Client: The target is a ferrous iron transporter FeoA-like domain-containing protein from the PVC group.

Its sequence: MSHPDDLHPALSTGRSLMDLKDGEGGIIRANHDRKSAEMGLFPGVRVQMFRNRKHERSLVIGAGEARFLVSRAIAKKVEMEG

The starting nanobody, numbered sequentially along the chain: QVQLQESGGGLVQPGGSLRLSCSASGSISSMYLVGWYRQALGKQRELVANIASDGSTNYIDSVKGRFTISRDNAKNMVYLQMNSLKPEDTAVYFCNALRKRSGGFAQFDQYWGQGTQVTVSS

Here is the predicted structure of the unmutated complex.
Amino acid sequence: MSHPDDLHPALSTGRSLMDLKDGEGGIIRANHDRKSAEMGLFPGVRVQMFRNRKHERSLVIGAGEARFLVSRAIAKKVEMEG
Amino acid sequence: QVQLQESGGGLVQPGGSLRLSCSASGSISSMYLVGWYRQALGKQRELVANIASDGSTNYIDSVKGRFTISRDNAKNMVYLQMNSLKPEDTAVYFCNALRKRSGGFAQFDQYWGQGTQVTVSS
Repeated sequence: MSHPDDLHPALSTGRSLMDLKDGEGGIIRANHDRKSAEMGLFPGVRVQMFRNRKHERSLVIGAGEARFLVSRAIAKKVEMEG
Repeated sequence: QVQLQESGGGLVQPGGSLRLSCSASGSISSMYLVGWYRQALGKQRELVANIASDGSTNYIDSVKGRFTISRDNAKNMVYLQMNSLKPEDTAVYFCNALRKRSGGFAQFDQYWGQGTQVTVSS
């Protein structure tokens, strides 16, 4: 038995695009960065991580055939589905 | 216009080694990122490894410690040394190169090779 409104002491945080590991894929739930959303990173799009090194300022991702260079600042605004 | 050609695939027993080569018709030193992907039968193409212009490498977890990507800019070659091969590594391996376009948020120009088959048979 569970109640959807119960407060659970364990922390639960949503994943952003920045949290995908190399080779990992996911579906965009929401993108709060208007420009990247207009250029193809919008809800429902499946993306895959190709390069996410924590010392680098940008990520390399794929969406379909396209490959994008995405800053970490933008990536934090892109929410992934669970 | 850059063309990529893979070679070095073949049939190998588990635990064996292969070295894949990718030759480029143009300069790979100008590429933002060069890498290897693989596609097993009935599966989506997946990243294996990439190497940036500064020589820094990146690998998916399942190949770390077994595969090594390298480049020889003078010969316009990229290599994938594959050691301790497993049946799960069986796939067509593709070379890929990404050229950065000018300006801010950027979509890459992208180049693919035709692939080379690697089969690890127990």

Consultant: Every structure and binding effect here is predicted, and none is measured.

Client: What happens with F105P and F108E?

Consultant: The pair underperforms the starting design in silico, with no reliable pose. In the binder's CDR3, Phe105 originally rests against the target's Ser36, Met39 and Phe68. Binder Phe108 covers target Val60, Arg67, Phe68 and Leu69, with a backbone hydrogen bond to Arg67. Proline may constrain the loop and glutamate may suit that largely nonpolar patch poorly, but their effects can't be separated.

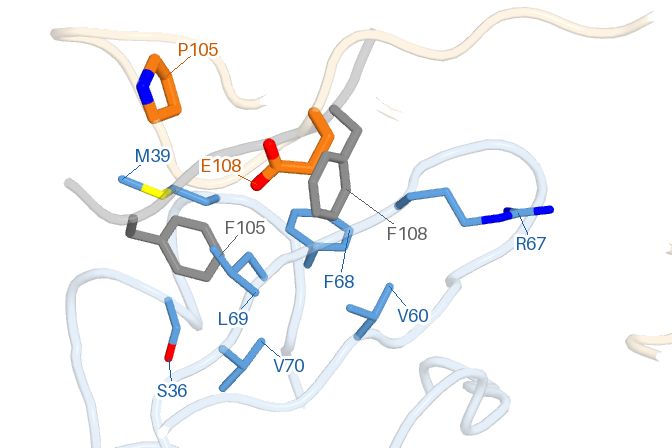
F105P and F108E near target Met39, Val60 and Phe68, with old side chains gray, new ones orange and target residues blue. Throughout, dashed lines are the polar contacts of just the one model drawn; some don't hold up in repeat predictions, and the text doesn't count them.

Client: And S56E, in CDR2?

Consultant: It performs about level with the start in silico and isn't kept. Binder Ser56 hydrogen-bonds to target Arg51. Glutamate reaches Arg51 through its backbone and forms a salt bridge with target Arg53. Exposed charge pairs compete with water, which may explain the lack of gain.

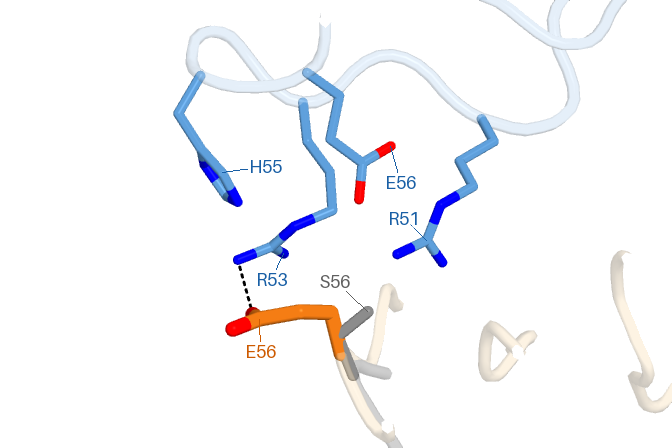
S56E beside target Arg51, Arg53 and Glu56.

Client: How does F108L fare?

Consultant: It roughly ties in silico, so the start stays. Leucine touches the same target residues as phenylalanine and keeps the backbone bond to Arg67. This patch apparently doesn't require an aromatic ring.

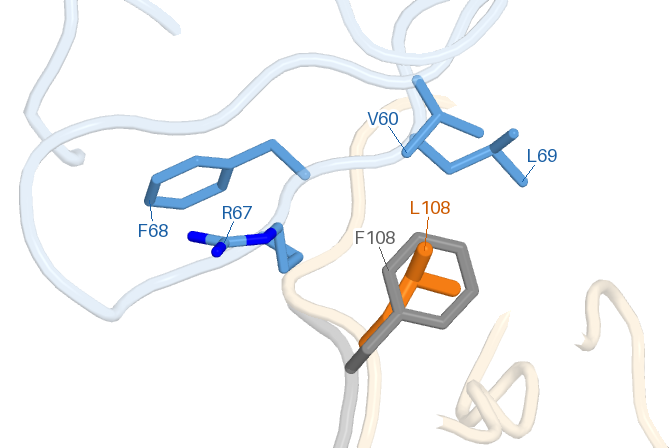
F108L against target Val60, Arg67, Phe68 and Leu69.

Client: What about T57I?

Consultant: That change underperforms in silico. Either side chain leaves this CDR2 position with its backbone hydrogen bond to target Arg53. Farther away, binder Gln110 loses its hydrogen bond and packing with target Arg67, but the local contacts don't explain why.

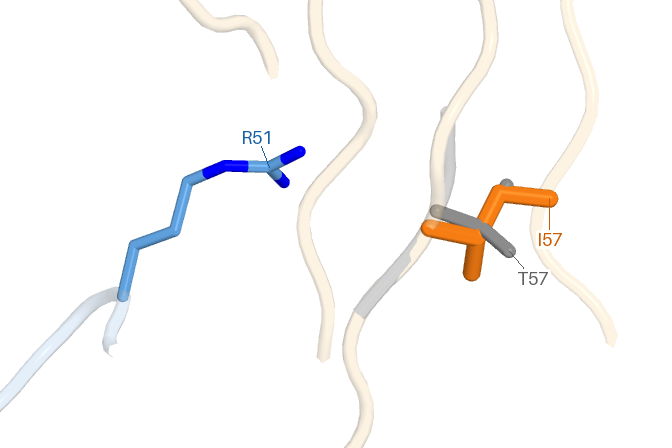
T57I near target Arg51.

Client: Suppose we combine N58D and F108I?

Consultant: Together they underperform by a wide margin in silico, and the pose is uncertain. Binder Asn58, in CDR2, hydrogen-bonds to target Asp22 and lies against Arg53. An aspartate could repel Asp22, while isoleucine, branched near the backbone, might fit position 108 less well than leucine. Either could be responsible.

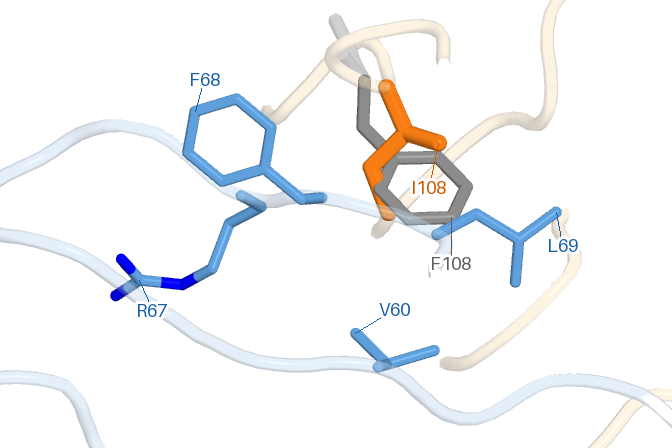
F108I beside target Val60, Arg67, Phe68 and Leu69.

Client: What do S56K and Y59D do?

Consultant: In silico they heavily underperform, leaving no trustworthy pose. Lysine replaces the serine bonded to target Arg51, plausibly bringing positive charge near Arg51 and Arg53. Binder Tyr59 only grazes target Asp22, though an aspartate there could also introduce repulsion.

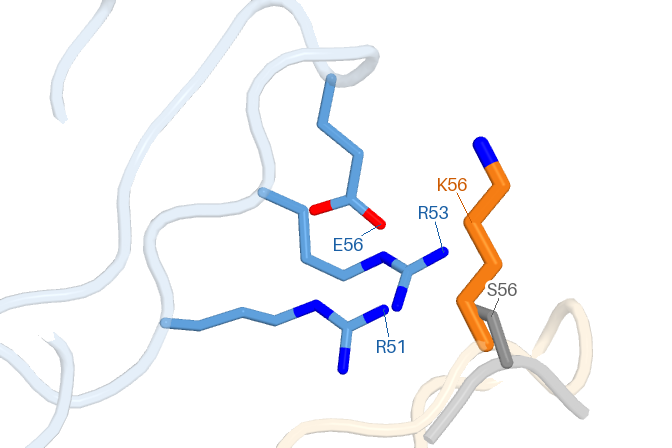
S56K overlaid on the earlier pose, near target Arg51, Arg53 and Glu56.

Client: How about L33P, S56T, F105V and A106Y together?

Consultant: This set greatly underperforms in silico and has no dependable pose. Binder Leu33, in CDR1, normally sits against target Arg51 and Val60, and binder Ala106 pairs backbones with target Leu69. Proline could distort CDR1, and valine might not reach the target helix as Phe105 does. With every CDR altered, no single cause stands out.

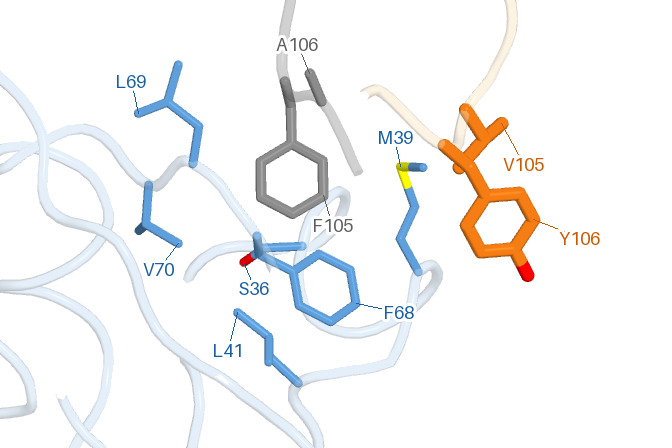
F105V and A106Y overlaid on the earlier pose, near target Met39, Phe68 and Leu69.

Client: And Y32M, S56R, Y59N and L98V?

Consultant: The variant underperforms badly in silico, again without a settled pose. At the start, binder Tyr32 leans on target Leu69 and binder Leu98 on target Arg67. Smaller replacements might loosen that packing, and arginine at 56 could repel the target's arginines, but none is examined alone.

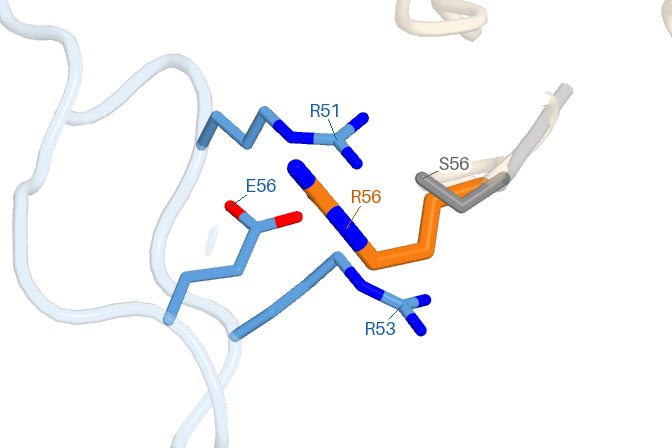
S56R overlaid on the earlier pose, near target Arg51, Arg53 and Glu56.

Client: What comes of Y32W with N58K?

Consultant: They strongly underperform in silico, and the binder can't be placed with confidence. Tryptophan may crowd the space beside target Leu69. Lysine could in principle pair with target Asp22, as Asn58 does by hydrogen bonding, but it would also approach target Arg53.

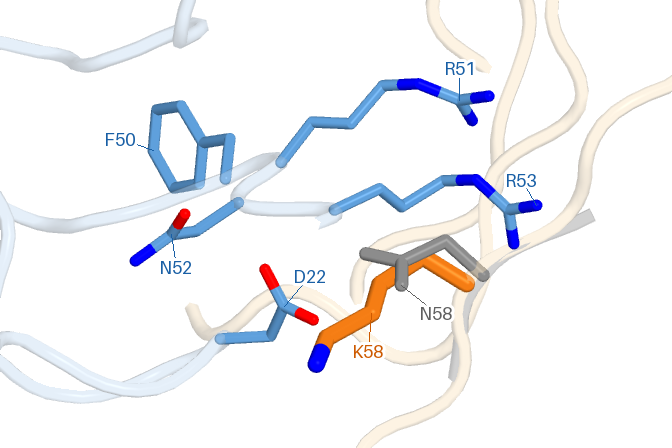
N58K overlaid on the earlier pose, near target Asp22, Arg51 and Arg53.

Client: What about T57R and Q110Y?

Consultant: The result underperforms sharply in silico, with no credible pose. Binder Gln110, in CDR3, hydrogen-bonds to target Arg67 and the backbone of Glu65, an arrangement a rigid tyrosine may not reproduce. Arginine at 57 also adds positive charge where the binder's backbone meets target Arg53.

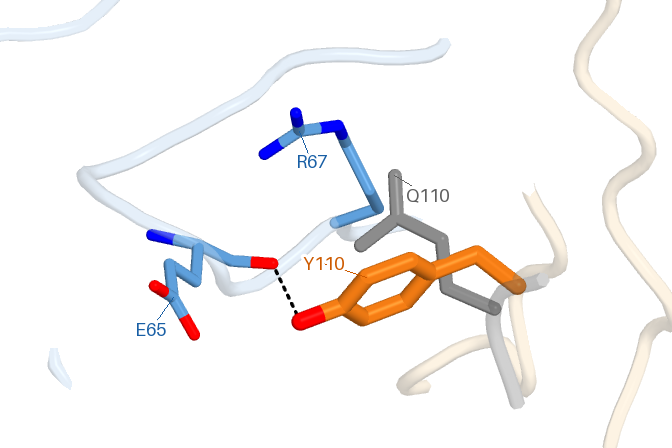
Q110Y beside target Glu65 and Arg67.

Client: How do S102G, G104T, Q107R and F108M fare?

Consultant: They outperform the start in silico and become the best design so far. Binder positions 102 and 104 previously have no stable target contact. Now Gly102 brushes target Leu69, while Thr104 rests on target Ser71 and pairs backbones with it. Binder Arg107 still lies against target Phe68, Met108 preserves the phenylalanine's contacts, and Tyr32 gains packing with target Val60. Extending the backbone pairing along the target strand is a plausible benefit, though the credit belongs to the whole set.

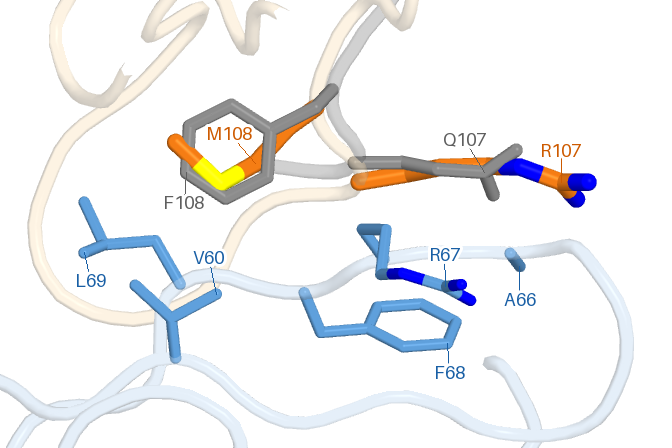
Q107R and F108M along target Val60, Arg67, Phe68 and Leu69.

Client: From that design, what do L33M and M108W do?

Consultant: They markedly underperform it in silico and yield no reliable pose. Binder Leu33 and Met108 both touch target Val60. Tryptophan may be too bulky for a site that accepts phenylalanine, leucine and methionine, although the change at 33 could also matter.

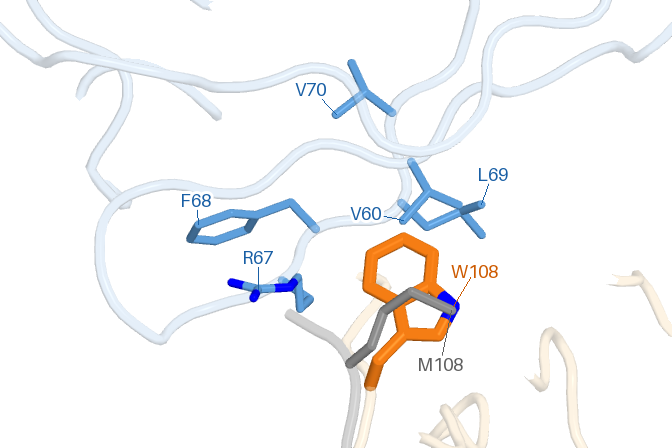
M108W overlaid on the earlier pose, near target Val60, Arg67, Phe68 and Leu69.

Client: And N50S with S56F?

Consultant: In silico the pair underperforms severely. Binder Asn50 hydrogen-bonds to target Arg51 and the backbone of target Phe50, whereas the shorter serine holds no lasting contact. Phenylalanine at 56 only skims the target, giving up serine's bonds to target Arg51 and Glu56. The pose shifts, and binder Leu33 and Thr57 lose contacts too, suggesting that this polar network helps position the nanobody.

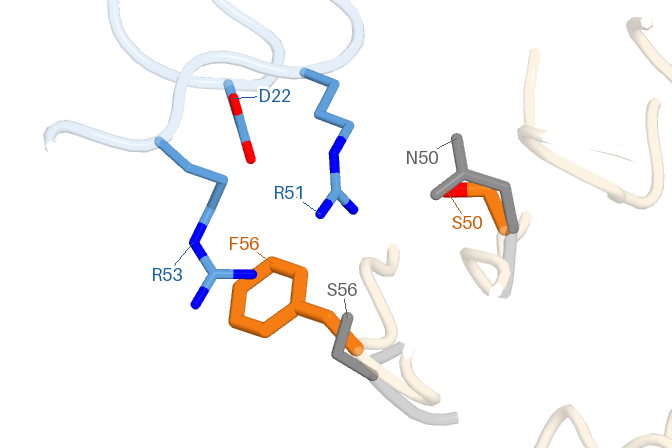
N50S and S56F near target Asp22, Arg51 and Arg53, with the old binder overlaid on the new pose.

Client: What happens with A106I and R107E?

Consultant: They underperform the best design so far by a long way in silico. Binder Ile106 keeps the backbone bond to target Leu69 and adds packing there, while Glu107 touches target Ala66 as well as Phe68. However, binder Thr104, Met108 and Asn58 lose packing with target Ser71, Arg67 and Asp22, respectively. The extra bulk or reversed charge may disturb how the loop sits.

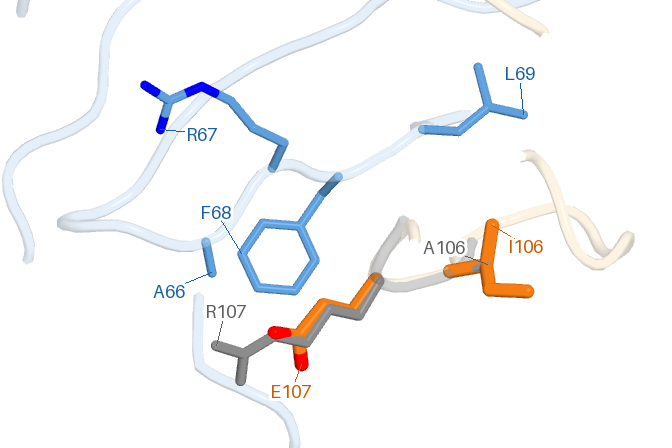
A106I and R107E along target Ala66, Phe68 and Leu69.

Client: What about N58Y?

Consultant: It outperforms in silico and is carried forward. In the preceding design, binder Asn58 hydrogen-bonds to target Asp22 and the backbone of Phe50. Tyrosine instead lies across target Asp22 and Gly23. Binder Tyr32 gains contacts with target Arg51 and Glu56, and binder Leu33 with target Phe50, although some hydrogen bonds to target Arg51 and Arg67 disappear. A broad, uncharged ring probably suits the surface that glycine leaves open.

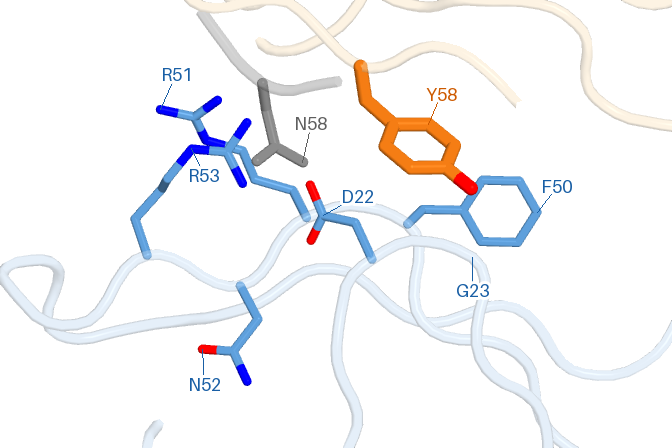
N58Y beside target Asp22, Gly23 and Phe50.

Client: How do D54Q and S56T fare?

Consultant: They underperform substantially in silico. Binder Asp54, in CDR2, forms a salt bridge with target Arg51, despite lying near the like-charged target Glu56. Glutamine makes no stable contact, threonine at 56 loses serine's hydrogen bond to Arg51, and binder Ala52 no longer rests against it. The weakened hold on Arg51 probably outweighs any relief from repulsion.

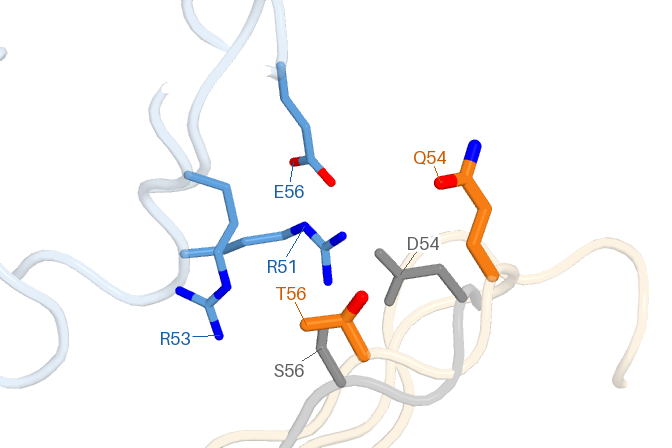
D54Q and S56T near target Arg51, Arg53 and Glu56.

Client: And F105L with A106S?

Consultant: This pair outperforms the best design so far in silico and is kept. Binder Phe105 touches target Ser36, Met39, Leu41, Phe68 and Val70. Leucine retains Ser36 and Met39 but trades the others for Lys35 and Ile74, so it sits against helical residues. Binder Ser106 keeps the backbone bond to target Leu69. Leucine may fit the helices more comfortably, though serine could share the credit.

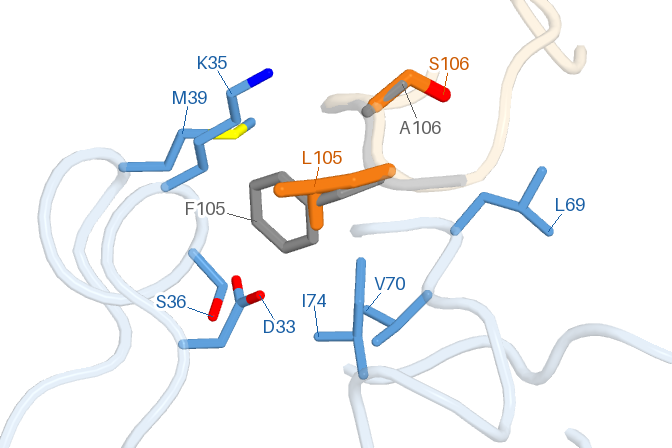
F105L and A106S near target Lys35, Ser36, Met39, Leu69 and Ile74.

Client: Which design is best overall?

Consultant: The one from that round, carrying N58Y, S102G, G104T, F105L, A106S, Q107R and F108M. It far outperforms the start in silico, and its interface is predicted with confidence.

Its sequence: QVQLQESGGGLVQPGGSLRLSCSASGSISSMYLVGWYRQALGKQRELVANIASDGSTYYIDSVKGRFTISRDNAKNMVYLQMNSLKPEDTAVYFCNALRKRGGTLSRMDQYWGQGTQVTVSS

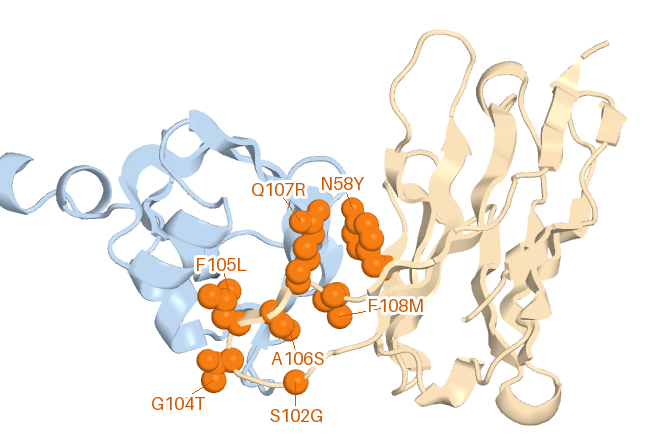
The final complex, with the target pale blue, the binder pale orange and side chains that differ from the start as orange spheres.

Client: What does this target want from a binder?

Consultant: The predictions favor a CDR3 that runs along the target's strand, with binder positions 104, 106 and 108 pairing backbones with target Ser71, Leu69 and Arg67. They favor leucine at 105 against the helices, a small residue at 106, and methionine, leucine or phenylalanine at 108 over target Val60 and Phe68. Binder Arg107 flanks Phe68, and Gln110 bonds to the backbone of target Glu65.

Around target Arg51, they favor keeping the binder's acidic Asp54 and polar Asn50 and Ser56, though glutamate is tolerated at 56. Binder Tyr32, Leu33, Tyr37 and Leu47 together cover target Phe50, Arg51 and Val60. Tyrosine at 58, over target Asp22 and Gly23, is the only gain traced to a single change.

The predictions disfavor isoleucine at 57. More tentatively, since these appear only in combinations, they argue against positive charge at 56 or 57, either charge at 58, proline at 33 or 105, large residues at 106, and glutamate, isoleucine or tryptophan at 108.